# Reading a minibinder interface, mutation by mutation

The surface this binder covers is made mostly of loops, with a small contribution from strands, and it mixes aromatic rings with polar and charged side chains. It belongs to a carbohydrate-binding module family 96 domain-containing protein from the sponge Amphimedon queenslandica.

The target sequence, which may be one domain of the protein: MPRYFHIIFFIAVLSFTGYSESQGPCSGNGPVYCLNATKDILLERGSTNFNFYKFLIFGKHPGFVKKRILIQFDDIPTECDKIVSAKLYLKYWYSHKASYIKTLVNINRTVQVHQVKQDWTESQATSTYRKTGIRWSKPYLALDGTDANPNTLDTVIFPPTKPWLQLDITEAAQNWKNGEENYGVVIWTTNENDDGRDIRFRSREHSTDKPFLSIFCN

The starting minibinder, 68 residues long: MTLLERMIKEYPDVAYNLKLGSEEEIVSAFRAYYLKEKGTDDVEKATKSDYVLFAHEFEDDYLEKNFI

This is the structural model for those sequences.
């Protein structure tokens, strides 16, 4: 029993470590800072702006349209001398497939995140435009370097049974600290063309469990 | 053309809402939504974006009430 208990303890310690970082207080005094989202939207085909919509969605919605998430956080605190890690958190709400059958369908999604390289206006951005009258270079924001860095910051397998999506954007945070413009990140699923792969997360419009960026400084 | 038929023509995803409610319920909910968002019940001036945002909110409200 003692050796088996030690194995369980190691698993619990790993969960505790991740849990502590994700749920640590956002003190503003370091070494852990939690930054609020300053703007967030989803992009959907057409000219509709989702600024006031209470959810963020990526993936293909039943009814033929895919979505991608855009989000920007507060600037890296000047008190942060060296970034050890920067982790983005979105609160899972539900997956669309679950809505039809009264039970959650545990279908994993491959999720990727890229640093955005073009400015955008939260109240104006759509899948076509980054600002009123100013287009993305491709619909839904080009991932080829013209709208976003083609290098993925992180790739995760997200089961819709976890309460939070966690994405490592440390490289982007370091780029911002080093003088690159902070235009946030774009989040998408690699299977966005497969029907029913959409997942909803809480946006900054929600009263609780808002998006945050956890910065660990050293 | 009925209001719902126009909504579906402009945004086909609205047809999905018929799995969640009757035409009467959807139209009533849209008029309430439009009045809240625009300050008027003149739904003839509604745009495609109004239908898109409504369709998402109608589904979310249904799911929260019935399944989440």

All structures and outcomes here come from computational predictions of the interface, not from measurements. Each trial mutates the best binder so far, called the reference, and is compared with it.

## Helices 2 and 4 against the target's loops

Q: Trial 1 makes N17L in binder helix 2, where the asparagine has no steady contact with the target. This would impair recognition of the target. True?

A: Not true; predicted recognition stays about level, and the reference stands. The pose shifts, but the leucine finds no lasting partner on the target either.

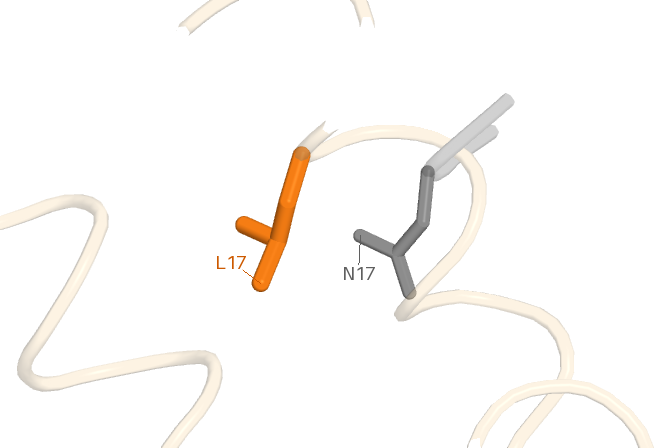
N17L, with no target residue near enough to draw; close-ups show the old side chain in gray, the new one in orange and target residues in blue. Throughout, dashed lines are the polar contacts of just the one model drawn; the text counts only contacts that most of the models share.

Q: In trial 2, L63K replaces a helix 4 leucine that rests against target Y94. Is the variant expected to bind less well than the reference?

A: Yes, it is predicted to bind far less well, and the mutation is dropped. The variant cannot be placed reliably on the target. A charged lysine is probably a poor substitute for a nonpolar side chain against that ring.

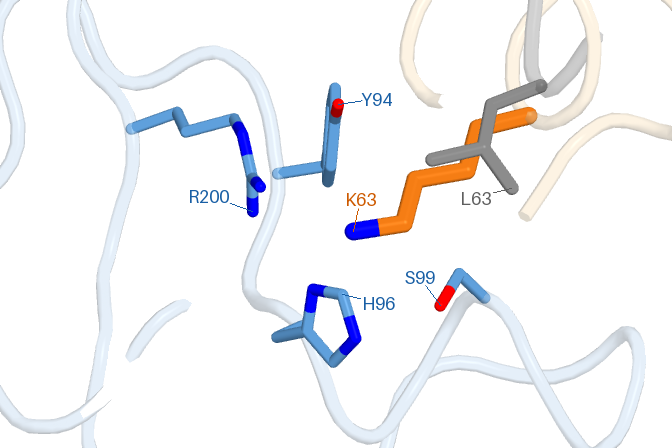
L63K laid onto the earlier design's pose, with target Y94, H96, S99 and R200.

Q: Trial 3 pairs Y16A with V52A. Binder Y16, in helix 2, grazes target Y100, while V52, in helix 4, sits against target T48 and F50. What happens to binding?

A: Predicted binding goes down sharply, so both originals stay. No convincing bound arrangement emerges. Alanine removes packing surface at both sites, and the pair does not reveal which loss matters more.

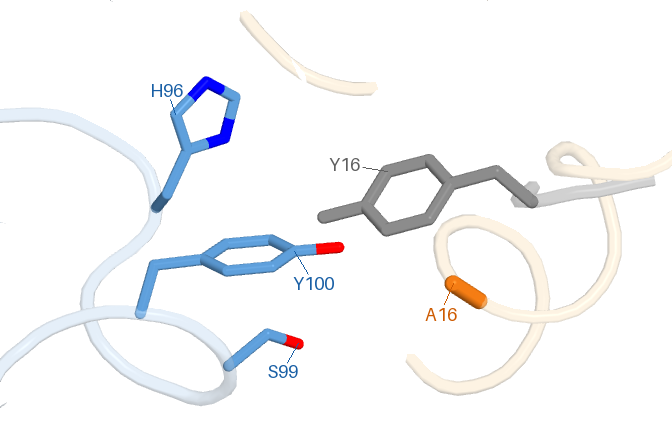
Y16A, with target H96, S99 and Y100.

Q: Trial 4 is E59F. This helix 4 glutamate forms a hydrogen bond with target H61 and a salt bridge with target R200. Does the variant lose or gain predicted affinity?

A: It is predicted to lose affinity and is set aside. Its position on the target becomes uncertain, plausibly because phenylalanine can reproduce neither polar interaction.

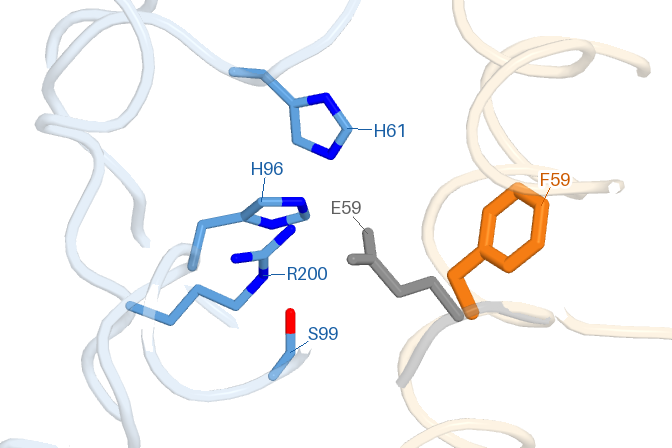
E59F laid onto the earlier design's pose, with target H61, H96, S99 and R200.

Q: Trial 5 combines D13S and L63I. Binder D13, in helix 2, lies against target G63, and binder L63 against target Y94. Is predicted binding improved over the reference?

A: Yes, modelled binding improves, and this variant becomes the reference. Binder S13 hydrogen-bonds to the backbone of target G63, while binder I63 keeps target Y94 and also reaches target S99. A small hydroxyl suits an accessible backbone, and isoleucine changes shape while staying nonpolar. Either mutation, or both, could account for the gain.

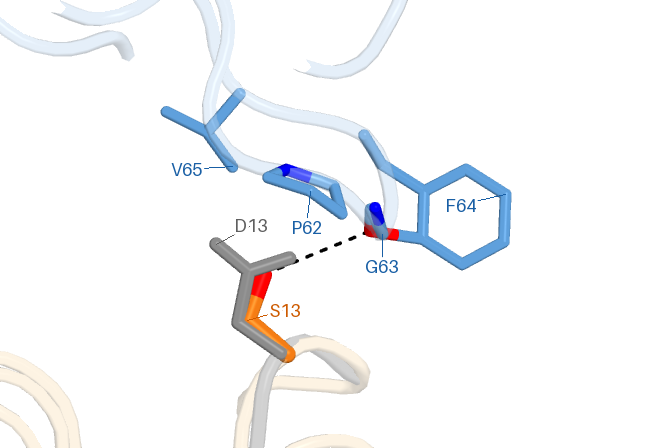
D13S, with the old binder laid onto the new pose beside target P62, G63, F64 and V65.

## In and around the contact face

Q: Trial 6 makes P12W and E57F. Binder P12, in helix 2, touches target F64, and E57, in helix 4, only brushes target Y53. Is the pair harmful or helpful?

A: Harmful, by prediction, and neither is kept. The pose shifts and binder A55 meets target F64, but neither new ring holds a steady contact. Adding aromatic bulk seems of little use when it finds nothing to rest on.

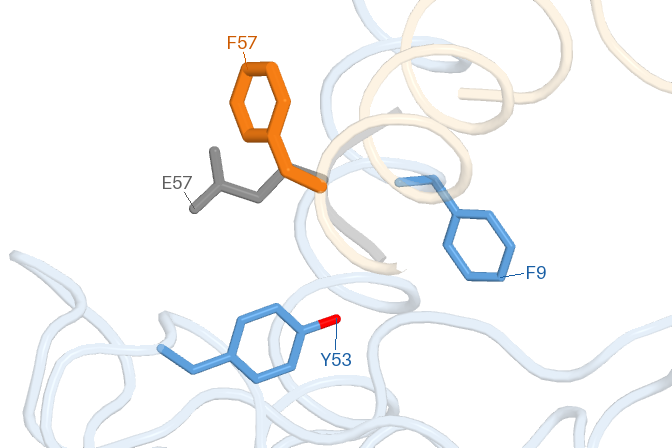
E57F, with target F9 and Y53.

Q: Trial 7, F54N, changes a helix 4 residue with no consistent target contact. It would impair recognition. True?

A: True; predicted recognition is severely impaired, and F54 stays. The variant has no dependable pose, which target contacts do not explain. The phenylalanine may support the binder's own fold in a way a small polar residue cannot.

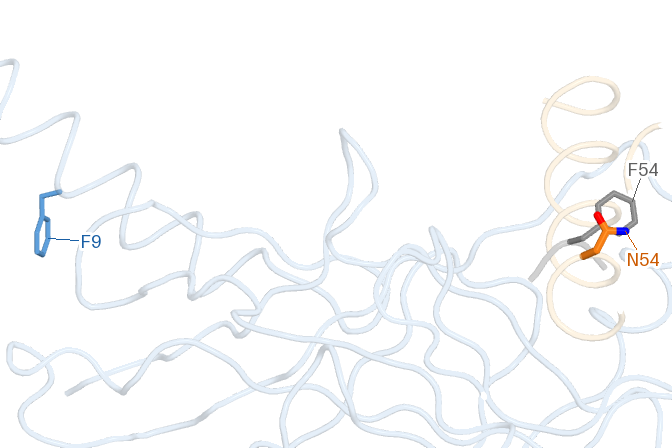
F54N, with target F9.

Q: Trial 8 makes S49Y in helix 4, where the serine nestles against target T48 and hydrogen-bonds to it. Would the variant be expected to bind less well?

A: Yes, much weaker binding is expected, and the reference is unchanged. No clear docking is found. Tyrosine also has a hydroxyl, but carries it at the end of a large ring, probably too far out for this close contact.

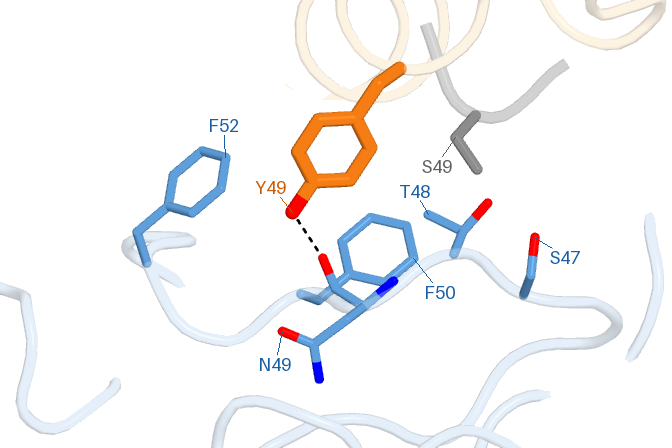
S49Y, with target S47, T48, N49, F50 and F52.

Q: In trial 9, K19R replaces a helix 2 lysine that leans on target Y100. What happens to binding?

A: Computed binding stays about the same, so the reference keeps K19. Arginine preserves the packing and adds a hydrogen bond to target Y100, and binder A55 picks up target F64. Extra contacts need not bring a net gain, perhaps because water can satisfy the same polar groups.

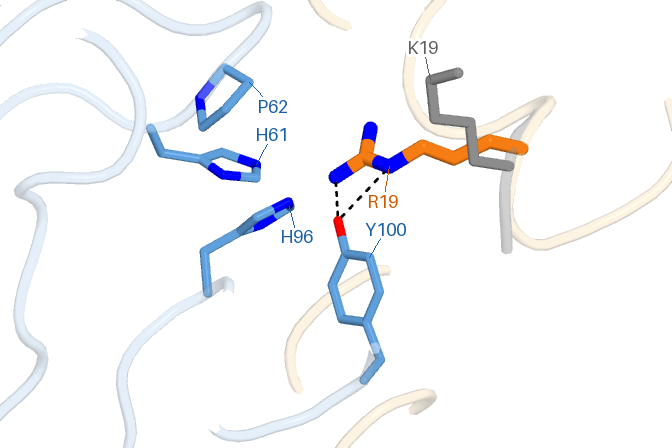
K19R, with target H61, P62, H96 and Y100.

## Along helix 4

Q: Trial 10 is L53S, at a binder leucine that covers target T48 and F50. Could you tell whether it loses or gains predicted affinity?

A: It loses a great deal of predicted affinity and is discarded. The binder no longer settles into a trustworthy pose. Serine is likely too small and polar to replace leucine against the ring of target F50.

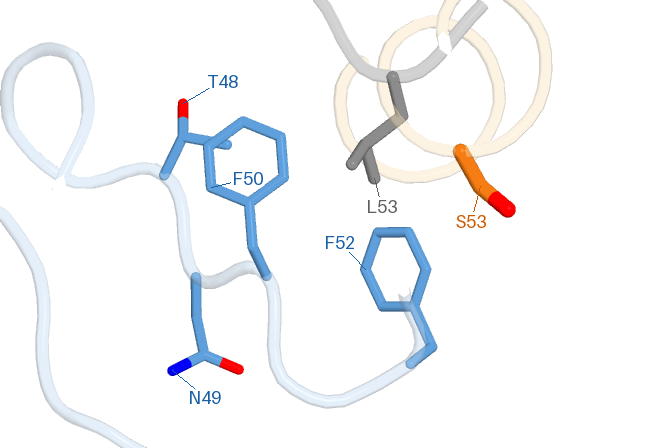
L53S, with target T48, N49, F50 and F52.

Q: Trial 11 makes D60M. The binder's aspartate hydrogen-bonds to target Y53 and Y94, presses against target Y53 and F55, and forms a salt bridge with target R200. Is the mutation harmful or helpful?

A: Very harmful, according to the prediction, so D60 remains. The bound arrangement becomes doubtful. Methionine might suit the surrounding rings, but the site appears to need a carboxylate to pair with the arginine and accept a tyrosine's hydrogen bond.

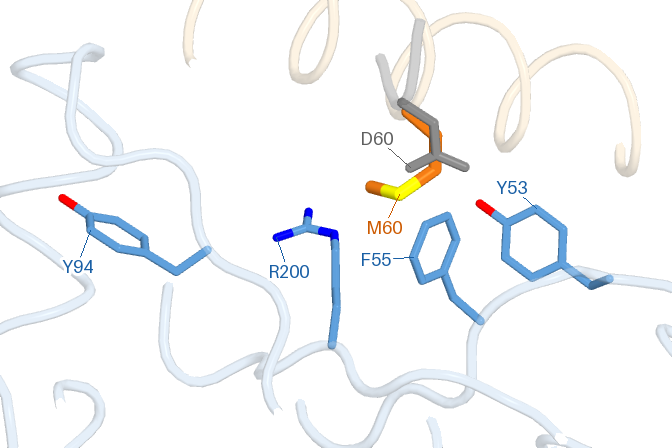
D60M, with target Y53, F55, Y94 and R200.

Q: In trial 12, F67L changes the end of helix 4, where phenylalanine contacts target S99. Is this version predicted to bind better than the reference?

A: Yes, computed binding improves greatly, and F67L joins D13S and L63I in the reference. The pose shifts, with binder L67 now against target Y94. Binder I63 gains target W93 and binder A55 gains target F64, although binder D60 loses its hydrogen bond to target Y94. The smaller side chain may let the helix seat better along its length.

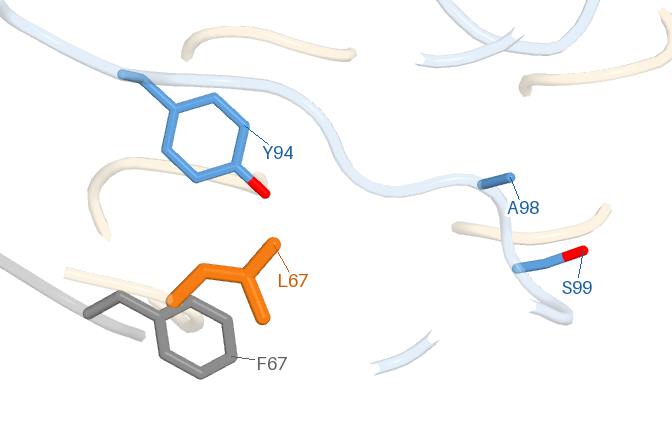
F67L, with target Y94, A98 and S99.

## Around target E44, F50 and F64

Q: Trial 13 makes Y11F in a binder loop. The tyrosine hydrogen-bonds to target E44 and lies against target F64. This mutation would impair recognition. True?

A: True; recognition is predicted to suffer greatly, and Y11 is retained. Phenylalanine still meets target F64 but cannot bond to target E44. Because only the hydroxyl differs, that hydrogen bond is the likely reason.

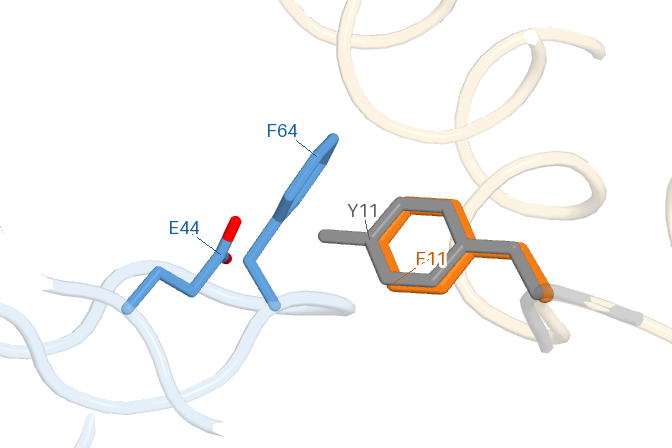
Y11F, with target E44 and F64.

Q: Trial 14 combines S49L and H56K in helix 4. Binder S49 touches and hydrogen-bonds to target T48. Binder H56 hydrogen-bonds to target E44 and K67 and fits among target F50, Y53, F64 and K67. Is this variant expected to bind less well than the reference?

A: Yes, predicted binding falls steeply, and both mutations are left behind. No reliable complex emerges. Leucine lacks serine's hydroxyl, and lysine gives up the ring while bringing positive charge near target K67. Either could be responsible.

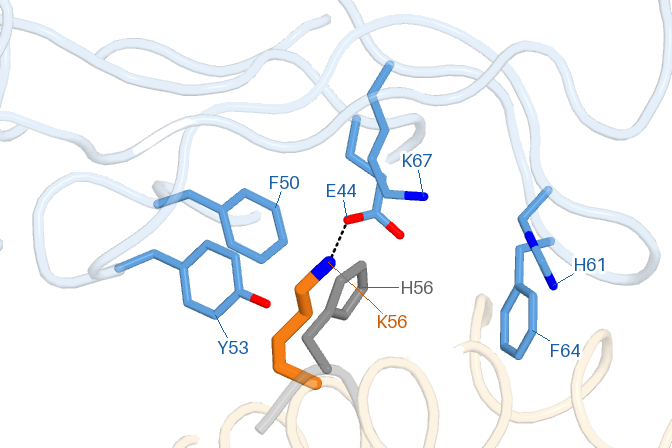
H56K, with target E44, F50, Y53, H61, F64 and K67.

Q: Trial 15 applies N17L to the current reference, in which this helix 2 asparagine just skims target F64. What happens to binding?

A: Modelled binding goes up, and N17L is carried forward. The leucine itself still only skims target F64, but binder E59 now packs against that ring. The benefit may be indirect, through how the helices sit together. Since the same mutation is neutral in trial 1, its value seems to depend on the rest of the design.

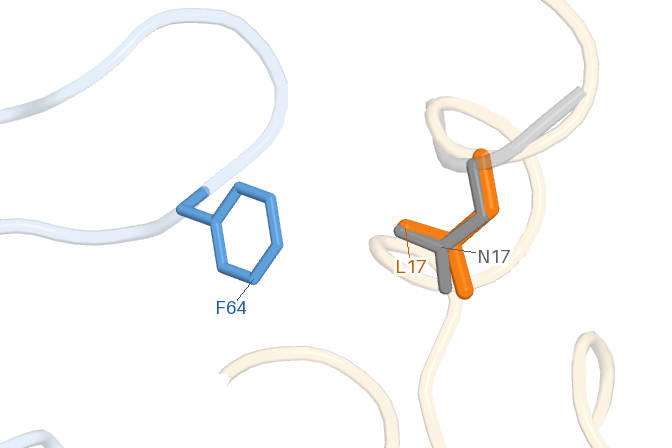
N17L, with target F64.

Q: Trial 16 pairs Y16L with L53N. Binder Y16 now lies across target P62, G63 and F64, and binder L53 covers target T48 and F50. Is predicted affinity lost or gained?

A: Much of the predicted affinity is lost, and the reference stands. The variant's placement is uncertain. Leucine offers less surface than tyrosine, and asparagine puts a polar group on a nonpolar contact. Trial 10 makes binder position 53 a suspect, but this pair cannot separate the two effects.

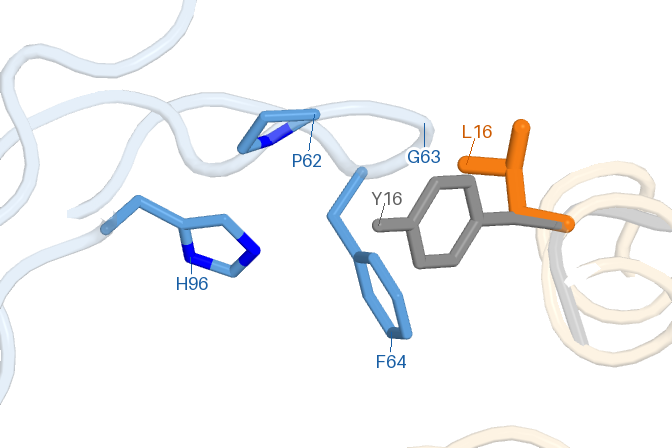
Y16L laid onto the earlier design's pose, with target P62, G63, F64 and H96.

## Beside target W93

Q: Trial 17 makes E64A in helix 4, where the glutamate rests on target W93. Compared with the reference, does predicted binding improve?

A: No, modelled binding declines, and E64 stays. Alanine makes no steady target contact. Binder D60 also loses target W93, and binder I68 loses target W93 and Y94. The glutamate's length probably supplies packing that helps hold its neighbours in place.

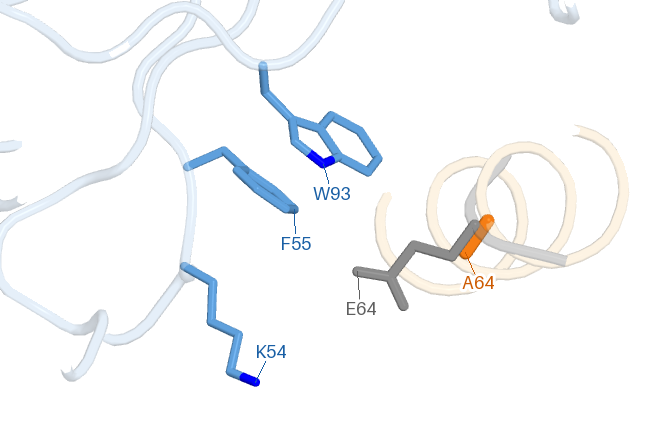
E64A, with target K54, F55 and W93.

## The whole interface

The best design overall carries D13S, N17L, L63I and F67L, and is predicted to bind far better than the start, with a confidently modelled interface.

Its sequence: MTLLERMIKEYPSVAYLLKLGSEEEIVSAFRAYYLKEKGTDDVEKATKSDYVLFAHEFEDDYIEKNLI

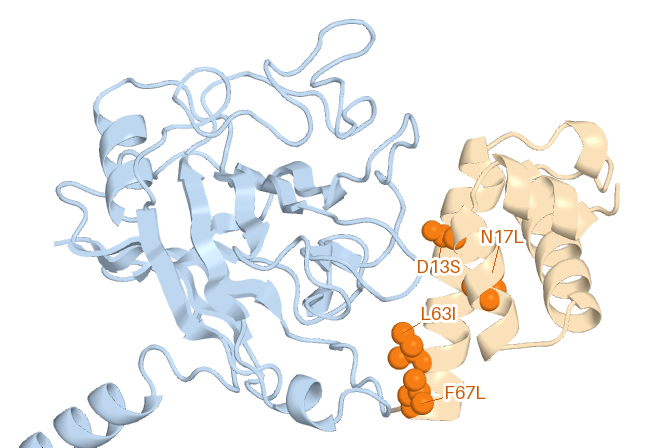
The final complex, with the target in pale blue, the binder in pale orange and the side chains that differ from the start as orange spheres.

The predictions favor a binder that meets this target's polar groups precisely. That means tyrosine at binder position 11 for target E44, and acidic residues at 59 and 60 for target R200, H61 and Y53. A small hydroxyl at 49 suits target T48. Serine at 13, against the backbone of target G63, and histidine at 56, between target E44 and K67, also fit, though both positions are tested only in paired mutations.

Around those bonds, the predictions favor medium-sized nonpolar side chains against the target's rings: binder V52 and L53 on target F50, and binder I63 and L67 at the target's W93 and Y94 patch, supported by binder E64. Binder Y16 covers the target loop from P62 to F64, while binder F54 and, in the later context, L17 appear to help indirectly.

They disfavor bulk at binder position 49, a large ring at 67, positive charge at 63, small polar residues at 53 or 54, trimming 64 to alanine, and nonpolar replacements for the hydrogen-bonding groups at 11, 59 and 60.